# Designing a minibinder against a DUF1203 domain-containing protein

A loop lysine is the most distinctive residue of this site, offering a binder both a long hydrocarbon stem and a charged tip. It belongs to our target, a bacterial DUF1203 domain-containing protein, which we approach with a helical minibinder of 91 residues.

Target sequence: MHFRITGLPAEPFAELFTLSDEALWERRAMRVTADRAHAYPCRVSLTDAEPGQSLILLNYEHQPANSPFRSTYAIYIREGEQQFDRMDDVPDQLRRRLLSVRGFDVQGMLRDADVAQGTALEPVIDRLFADEQIAYLHIHMAKPGCYAARVDRA

Starting binder: MSEEERARREFLEFMKEQMVEQGQLDPDEPPEAAASYHGLLHYVAQEVEEEALEETGGDEEAAAQVALDAYNSDAFDARLRAVRRERWRER

Predicted starting complex, target first:
């Protein structure tokens, strides 16, 4: 089947990059500088920051559904990112990692889940979406636990 | 040092104190280590996951088990600590 992977839209985060460090902390956010490759996975573009690039770490409500599964977690963003939005294309950020893949219905209730190597994400997407009650998937990083991306049927 | 730079350093010192108390950082690490901790966790986790795939010849189920075992070992924590301390050795 065909699928669409999306990162977060960039526009809601634009103001954060204009704030002082003090103002960021008031919003439970902090500025950091990437100091190693593959250490700072950005959630708008679904790319890892290069050493020297500035980022913001913030708490984000990645599952806002009115259900017991409403959830927030820390994510990284960079200024000027373009939202990843591709059909049948798994970004390198996900390919290189072990992932938790979670299937939700239209009410935001968790229906099924799996653990997937990013190199074999497509069979897991196919398997989960074989259940027509699953409306979308959320991908999380397995060890750190943070939200990474959304998957829809395309 | 600007007021903004001083405020950031005070915030990082506060964060470091919390993280030392929780056992995530050593007392002799600089306050900047608090800013990099979560990123270095991502880095070590990603390396462990790649190594698991290599060790198992791309056997995804076996690799997932190898990675899980590595996450739950004292060796993971020691590796993360070593990466943090290498980052700051020049200081």
């Amino acid at each position: 089947m065909h699928f669409r992977i999306t990162g977060l839209p960039a526009e809601p985060f634009a103001e954060l990059f204009t704030l002082s460090d003090e103002a960021l902390w008031e919003r439970r956010a902090m500025r950091v500088t990437a100091d190693r490759a593959h250490a700072y996975p950005c959630r708008v573009s679904l790319t890892d920051a290069e050493p020297g690039q500035s980022l913001i770490l913030l708490n984000y409500e990645h599952q806002p559904a009115n259900s017991p599964f409403r959830s927030t977690y820390a994510i990284y963003i960079r200024e000027g990112e373009q939202q990843f939005d591709r059909m049948d294309d798994v970004p390198d950020q996900l390919r290189r990692r072990l992932l938790s893949v979670r299937g939700f219905d239209v009410q935001g209730m968790l229906r099924d889940a799996d653990v997937a190597q990013g190199t074999a994400l497509e069979p897991v997407i196919d398997r989960l979406f074989a259940d027509e009650q699953i409306a979308y998937l959320h991908i999380h990083m397995a060890k750190p636990g943070c939200y990474a991306a959304r998957v829809d049927r395309a | 040092m600007s007021e903004e730079e001083r405020a950031r350093r005070e915030f990082l010192e506060f964060m470091k104190e919390q993280m030392v108390e929780q056992g995530q950082l050593d007392p002799d690490e600089p306050p900047e280590a608090a800013a990099s901790y979560h990123g270095l966790l991502h880095y070590v986790a990603q390396e462990v996951e790649e190594e698991a795939l290599e060790e198992t010849g791309g056997d995804e189920e076996a690799a997932a088990q190898v990675a899980l075992d590595a996450y739950n070992s004292d060796a993971f924590d020691a590796r993360l600590r070593a990466v943090r301390r290498e980052r700051w050795r020049e200081r």

Every structure and binding change here is a computer prediction, and none has been measured. Each round makes replacements in the parent sequence, meaning the best binder so far.

## Round 1: L53->V

Problem: Binder L53, in helix 2, rests against target Q117. Would L53->V likely compromise the binder's hold?

Solution: Unlikely; the predicted hold stays about the same, and we keep the parent sequence. Valine still reaches Q117, so the shorter side chain seems sufficient.

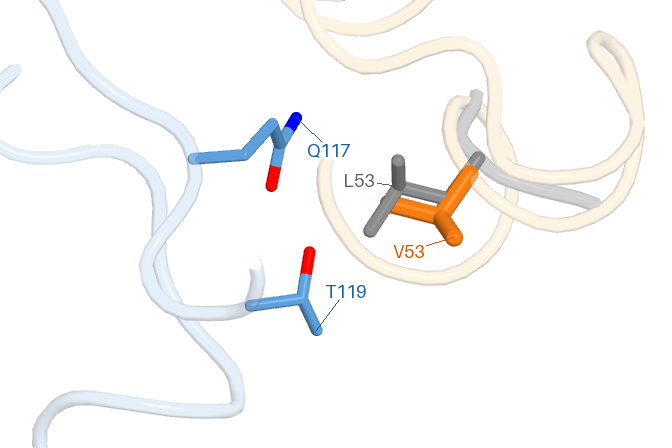
L53->V, with the old side chain in gray, the new one in orange, and target Q117 and T119 in blue. Here and below, any dashes link polar atoms that lie close in one sampled model; some don't hold up in repeat predictions, and the text doesn't count them.

## Round 2: L41->E

Problem: Binder L41, in helix 2, grazes target K143. Does the L41->E variant bind less well than the parent sequence?

Solution: No, it is predicted to bind about as well, and leucine stays. Glutamate forms a salt bridge with K143, but binder R8 loses its own with target D21. Perhaps gain and loss cancel.

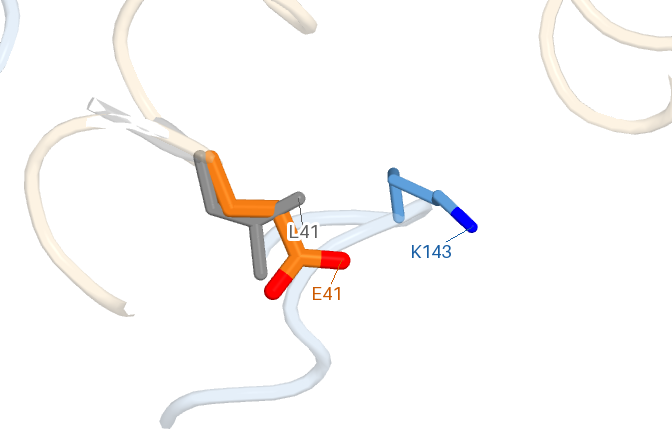
L41->E beside target K143.

## Round 3: Y43->E

Problem: Binder Y43, in helix 2, lies against target R36 and A39 and hydrogen-bonds to R36. What's the binding outcome of Y43->E?

Solution: A predicted reduction, so tyrosine stays. Glutamate makes a salt bridge with R36 but loses A39, and binder R87 now sits near the like-charged R36. A charge pair apparently cannot replace the ring's broad surface.

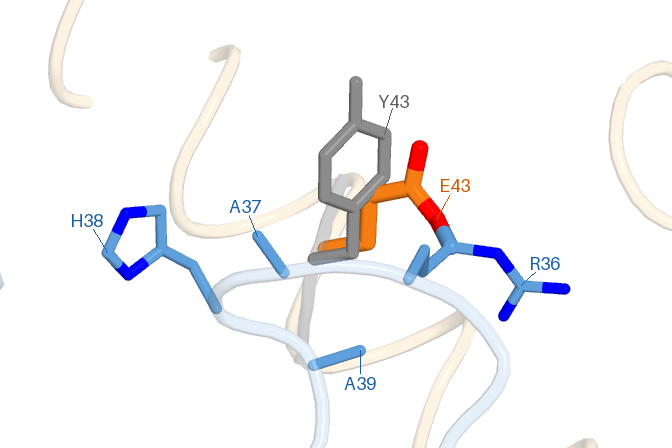
Y43->E with target R36 and A39.

## Round 4: Y43->F

Problem: Consider the same binder tyrosine, again against target R36 and A39. Should Y43->F, which removes only its hydroxyl, go into affinity maturation?

Solution: Optional; modelled binding seems unaffected, and the parent sequence stands. Phenylalanine touches both residues without the hydrogen bond. Together with round 3, this suggests that the ring does the work.

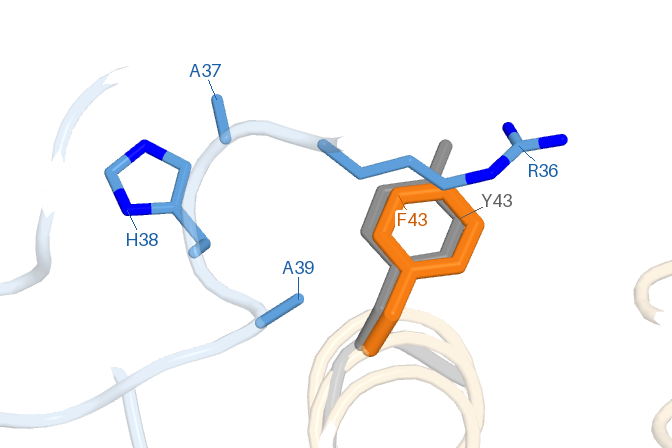
Y43->F with target R36 and A39.

## Round 5: L41->W

Problem: Return to binder L41 and its light contact with target K143. Would L41->W likely compromise the hold?

Solution: Yes, the model expects a weaker hold, so we keep leucine. The variant cannot be placed reliably on the target. Since leucine and glutamate both fit, tryptophan may simply be too bulky.

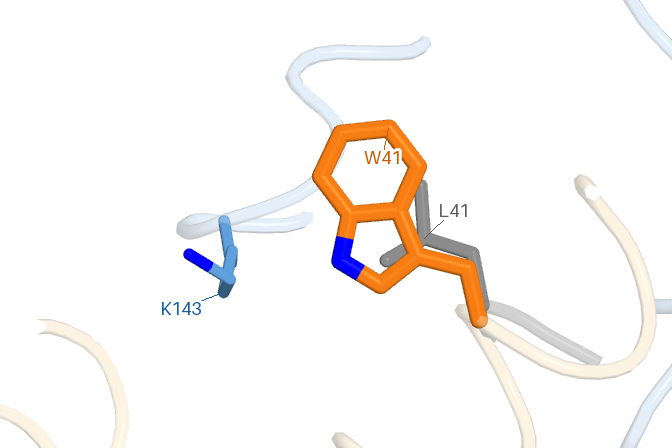
L41->W near target K143.

## Round 6: R8->F + H42->F + A45->R

Problem: Binder R8, in helix 1, pairs with target D21 and hydrogen-bonds to the backbone of target R31. In binder helix 2, H42 meets target A39, P41 and P144, while A45 meets target K143. Does R8->F + H42->F + A45->R bind less well than the parent sequence?

Solution: Yes, far less well by prediction, and it is dropped. No dependable complex emerges. Lost polar bonds, crowding or an arginine facing a lysine could each contribute.

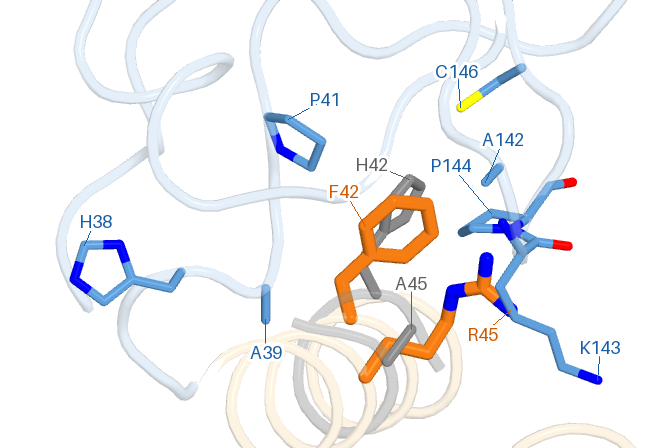
H42->F + A45->R laid onto the earlier design's pose, with target A39, P41, K143 and P144.

## Round 7: Q46->D

Problem: Binder Q46, in helix 2, lies along target R96 and R97. What's the binding outcome of Q46->D?

Solution: A computed reduction; glutamine stays. Aspartate gains a salt bridge with R96 but gives up the packing against both arginines. Reach probably matters more here than charge.

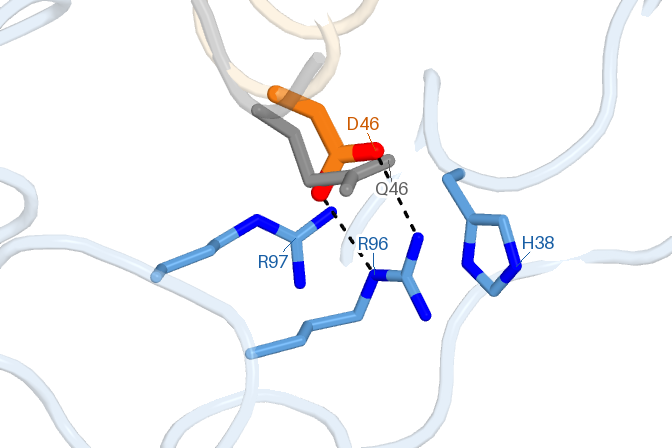
Q46->D with target H38, R96 and R97.

## Round 8: H42->L + Y43->F + A63->N

Problem: Binder H42 and Y43 share target A39, with H42 also meeting target P41 and P144, and Y43 target R36. Binder A63, in helix 3, brushes target Q117. Should H42->L + Y43->F + A63->N go forward?

Solution: No; it seems to undermine predicted binding severely, leaving no trustworthy arrangement to inspect. Y43->F alone is tolerated, so suspicion falls on the other two replacements, which we cannot separate.

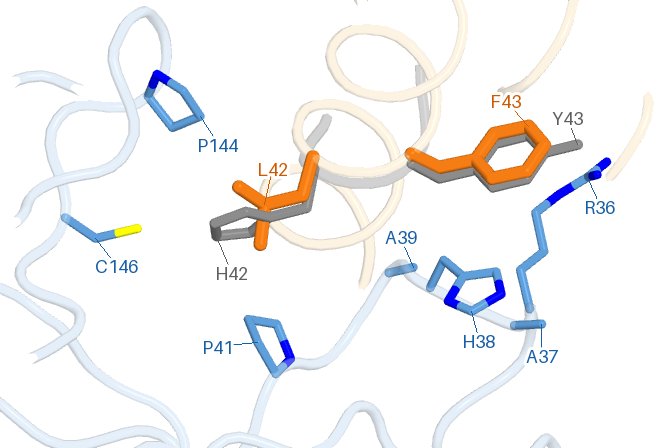
H42->L + Y43->F with target R36, A39, P41 and P144.

## Round 9: H42->G

Problem: Binder H42 nestles among target A39, P41 and P144. Would H42->G alone likely compromise the hold?

Solution: Yes, the predicted hold weakens, and histidine stays. Glycine only skims P144, and binder Y43 loses its hydrogen bond to target R36. Removing the side chain probably leaves a gap, and glycine may also loosen the helix.

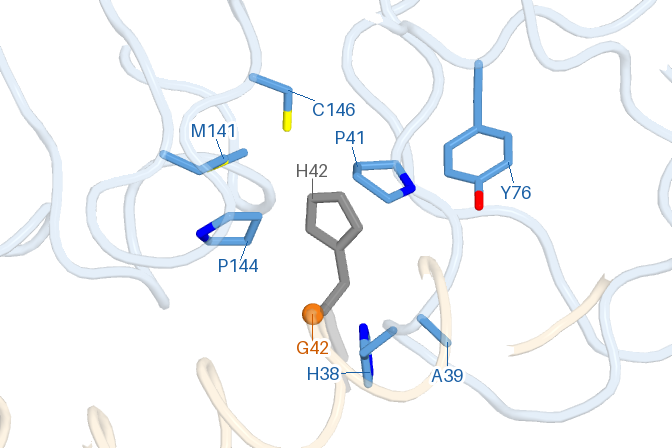
H42->G among target A39, P41, M141, P144 and C146.

## Round 10: Y71->H

Problem: Binder Y71, in helix 3, leans on target L98 and K143. Does the Y71->H variant bind less well than the parent sequence?

Solution: No, it is predicted to bind better and becomes the parent sequence. Histidine keeps both contacts and adds a backbone hydrogen bond with K143, while binder A63 settles against target Q117. The smaller, polar ring may permit a closer fit.

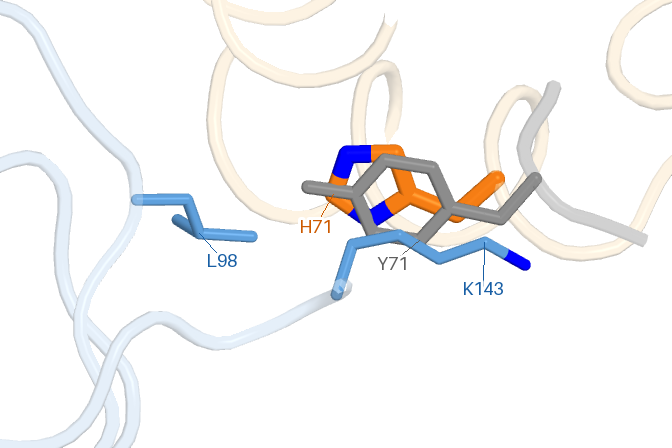
Y71->H with target L98 and K143.

## Round 11: Q18->E + H38->L + E60->A

Problem: Binder Q18, in helix 1, has no lasting target contact. Binder H38, in helix 2, now only grazes target A39 and Y76. Binder E60, in helix 3, touches target Q117 and A120 and hydrogen-bonds to target T119. What's the binding outcome of Q18->E + H38->L + E60->A?

Solution: A predicted improvement, and all three enter the parent sequence. Binder L38 fits against target Y76 and C146, whereas binder E18 stays unengaged and A60 keeps only glancing contacts. Leucine's hydrophobic packing is a plausible cause, but this round does not isolate it.

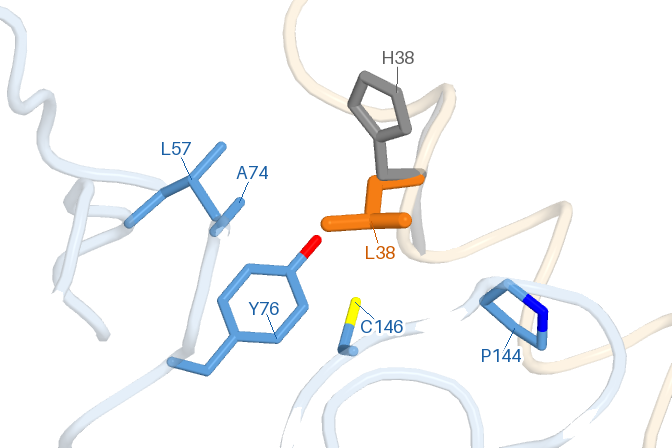
H38->L with target L57, A74, Y76 and C146.

## Round 12: W88->L

Problem: Binder W88, in helix 4, makes no persistent contact with the target. Should W88->L go into affinity maturation?

Solution: No; it seems to undermine modelled binding. Leucine makes no steady contact either, so local contacts do not explain this. Elsewhere, binder R8, M15 and L40 lose their links to target R31, M30 and R36, respectively, and binder E5 approaches the like-charged target E22. Tryptophan may support the binder's own fold.

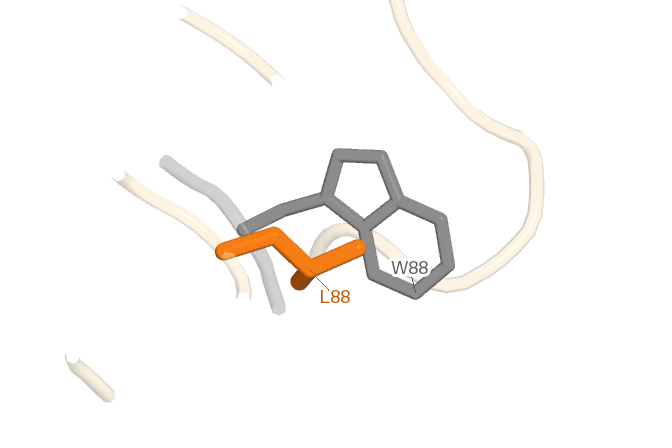
W88->L, with no target residue close enough to draw.

## Round 13: R8->E + H42->G + E49->Y

Problem: Binder R8 bonds to the backbone of target R31, and binder H42 now meets target A39, P41, M141, P144 and C146. Binder E49, in helix 2, lies against target R97 and L98 and makes backbone hydrogen bonds with target L98 and Q117. Would R8->E + H42->G + E49->Y likely compromise the hold?

Solution: Yes, severely in the prediction, so the parent sequence stands. The model finds no convincing placement. H42->G is already unfavorable alone, but this round cannot apportion the loss.

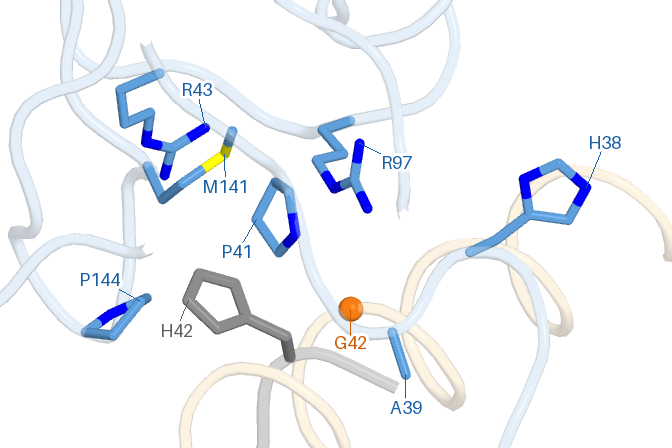
H42->G with target A39, P41, M141 and P144.

## Round 14: F14->L + A52->R + E86->W

Problem: Binder F14, in helix 1, rests on target W25. Binder A52, in helix 2, and E86, in helix 4, just reach target Q117 and R36, respectively. Does F14->L + A52->R + E86->W bind less well than the parent sequence?

Solution: Yes, it is computed to bind far less well and is discarded. None of the new side chains engages the target steadily, and the contacts lost in round 12 disappear again. Losing the aromatic partner of W25 may contribute, though no replacement is tested alone.

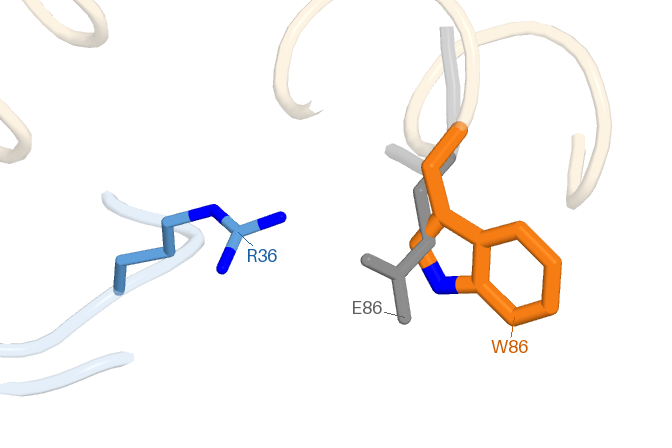
E86->W near target R36.

## Round 15: E49->Y

Problem: Binder E49 touches target R97 and L98 and hydrogen-bonds with target L98 and Q117. What's the binding outcome of E49->Y by itself?

Solution: A large predicted reduction; glutamate stays. Tyrosine spreads over target R96, R97, L98 and Q117 and bonds to the backbone of target G118, yet the original hydrogen bonds vanish. Binder R8, M15 and L53 also lose contacts. The ring probably displaces the binder while removing a charge suited to the nearby arginines.

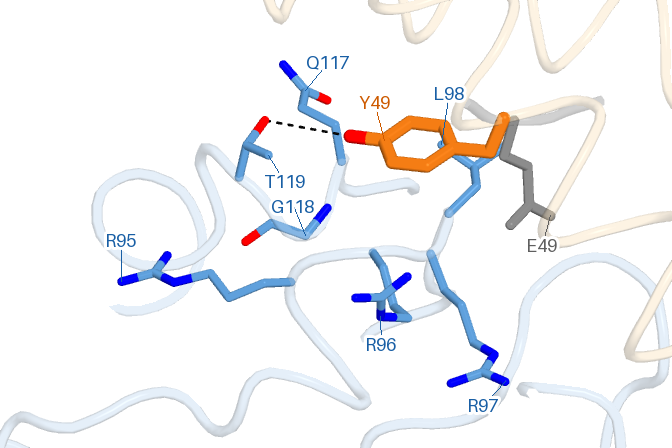
E49->Y with target R96, R97, L98, Q117 and G118.

## Round 16: H71->Y

Problem: Binder H71 contacts target L98 and K143, with a backbone hydrogen bond to the latter. Should the reversal H71->Y go forward?

Solution: No; predicted binding suffers. Tyrosine retains the packing, but that hydrogen bond goes, as does the one between binder E49 and target Q117. This supports our reading of round 10: histidine seems to allow a better bonding geometry.

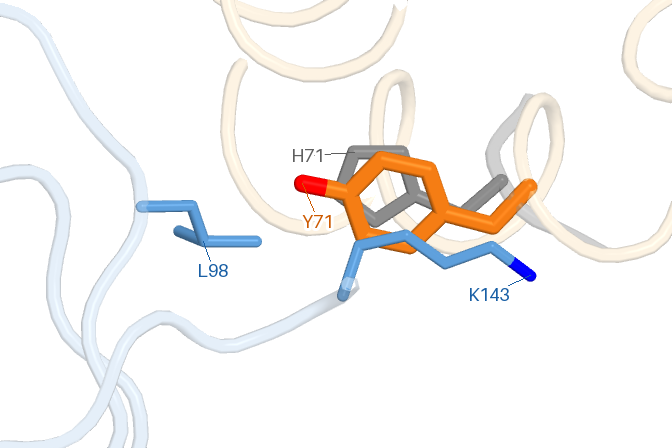
H71->Y with target L98 and K143.

## Round 17: L38->V + A45->I + E50->F

Problem: Along binder helix 2, L38 meets target Y76 and C146, A45 meets target K143, and E50 forms a salt bridge with target R96. Would L38->V + A45->I + E50->F likely compromise the hold?

Solution: Yes, a weaker hold is expected, and the parent sequence stays. Valine loses C146, and phenylalanine touches R96 without a salt bridge. Isoleucine adds target P144, but binder L41 loses K143 and P144, and binder H42 loses target M141. Shorter reach, lost charge and crowding are all possible causes.

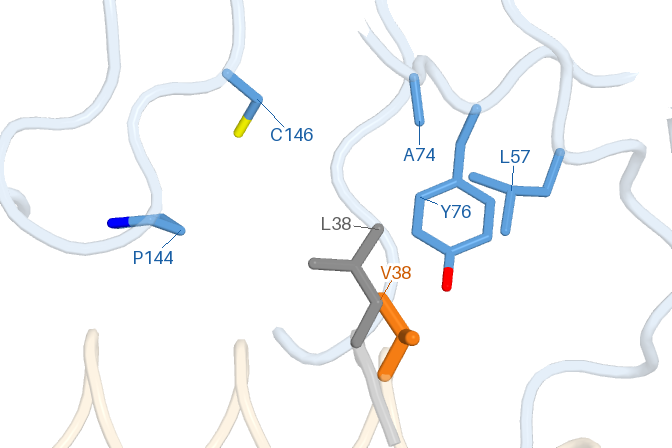
L38->V with target Y76, P144 and C146.

## What this target wants from a binder

The best design comes from round 11 and carries Q18->E + H38->L + E60->A + Y71->H. It is predicted to bind far better than the start, with a confidently modelled interface.

Final binder: MSEEERARREFLEFMKEEMVEQGQLDPDEPPEAAASYLGLLHYVAQEVEEEALEETGGDAEAAAQVALDAHNSDAFDARLRAVRRERWRER

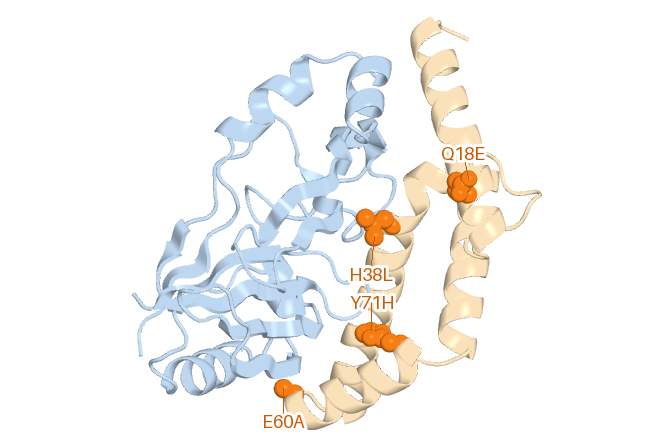
The whole final complex, with the target pale blue, the binder pale orange, and side chains that differ from the start as orange spheres.

The predictions favor an interface built on binder helix 2. They prefer histidine at 42 among the target's loop prolines, an aromatic ring at 43 against target R36 and A39, glutamine over aspartate at 46, and glutamate at 49 for hydrogen bonds with target L98 and Q117. Leucine at 38, against target Y76 and C146, and glutamate at 50, paired with target R96, also look useful, though that evidence comes from combined replacements.

Beyond this helix, the predictions favor histidine at binder position 71, beside target L98 and K143, and retaining binder W88 despite its lack of target contact. In the final model, binder F11, F14 and M15 cover target W25. There is some freedom too, since binder position 53 accepts valine and 41 accepts glutamate.

The predictions disfavor tryptophan at 41, tyrosine at 49, glycine at 42, and trading packing for a salt bridge at 43 or 46. This target's arginines appear to matter as surfaces to cover, as well as charges to pair.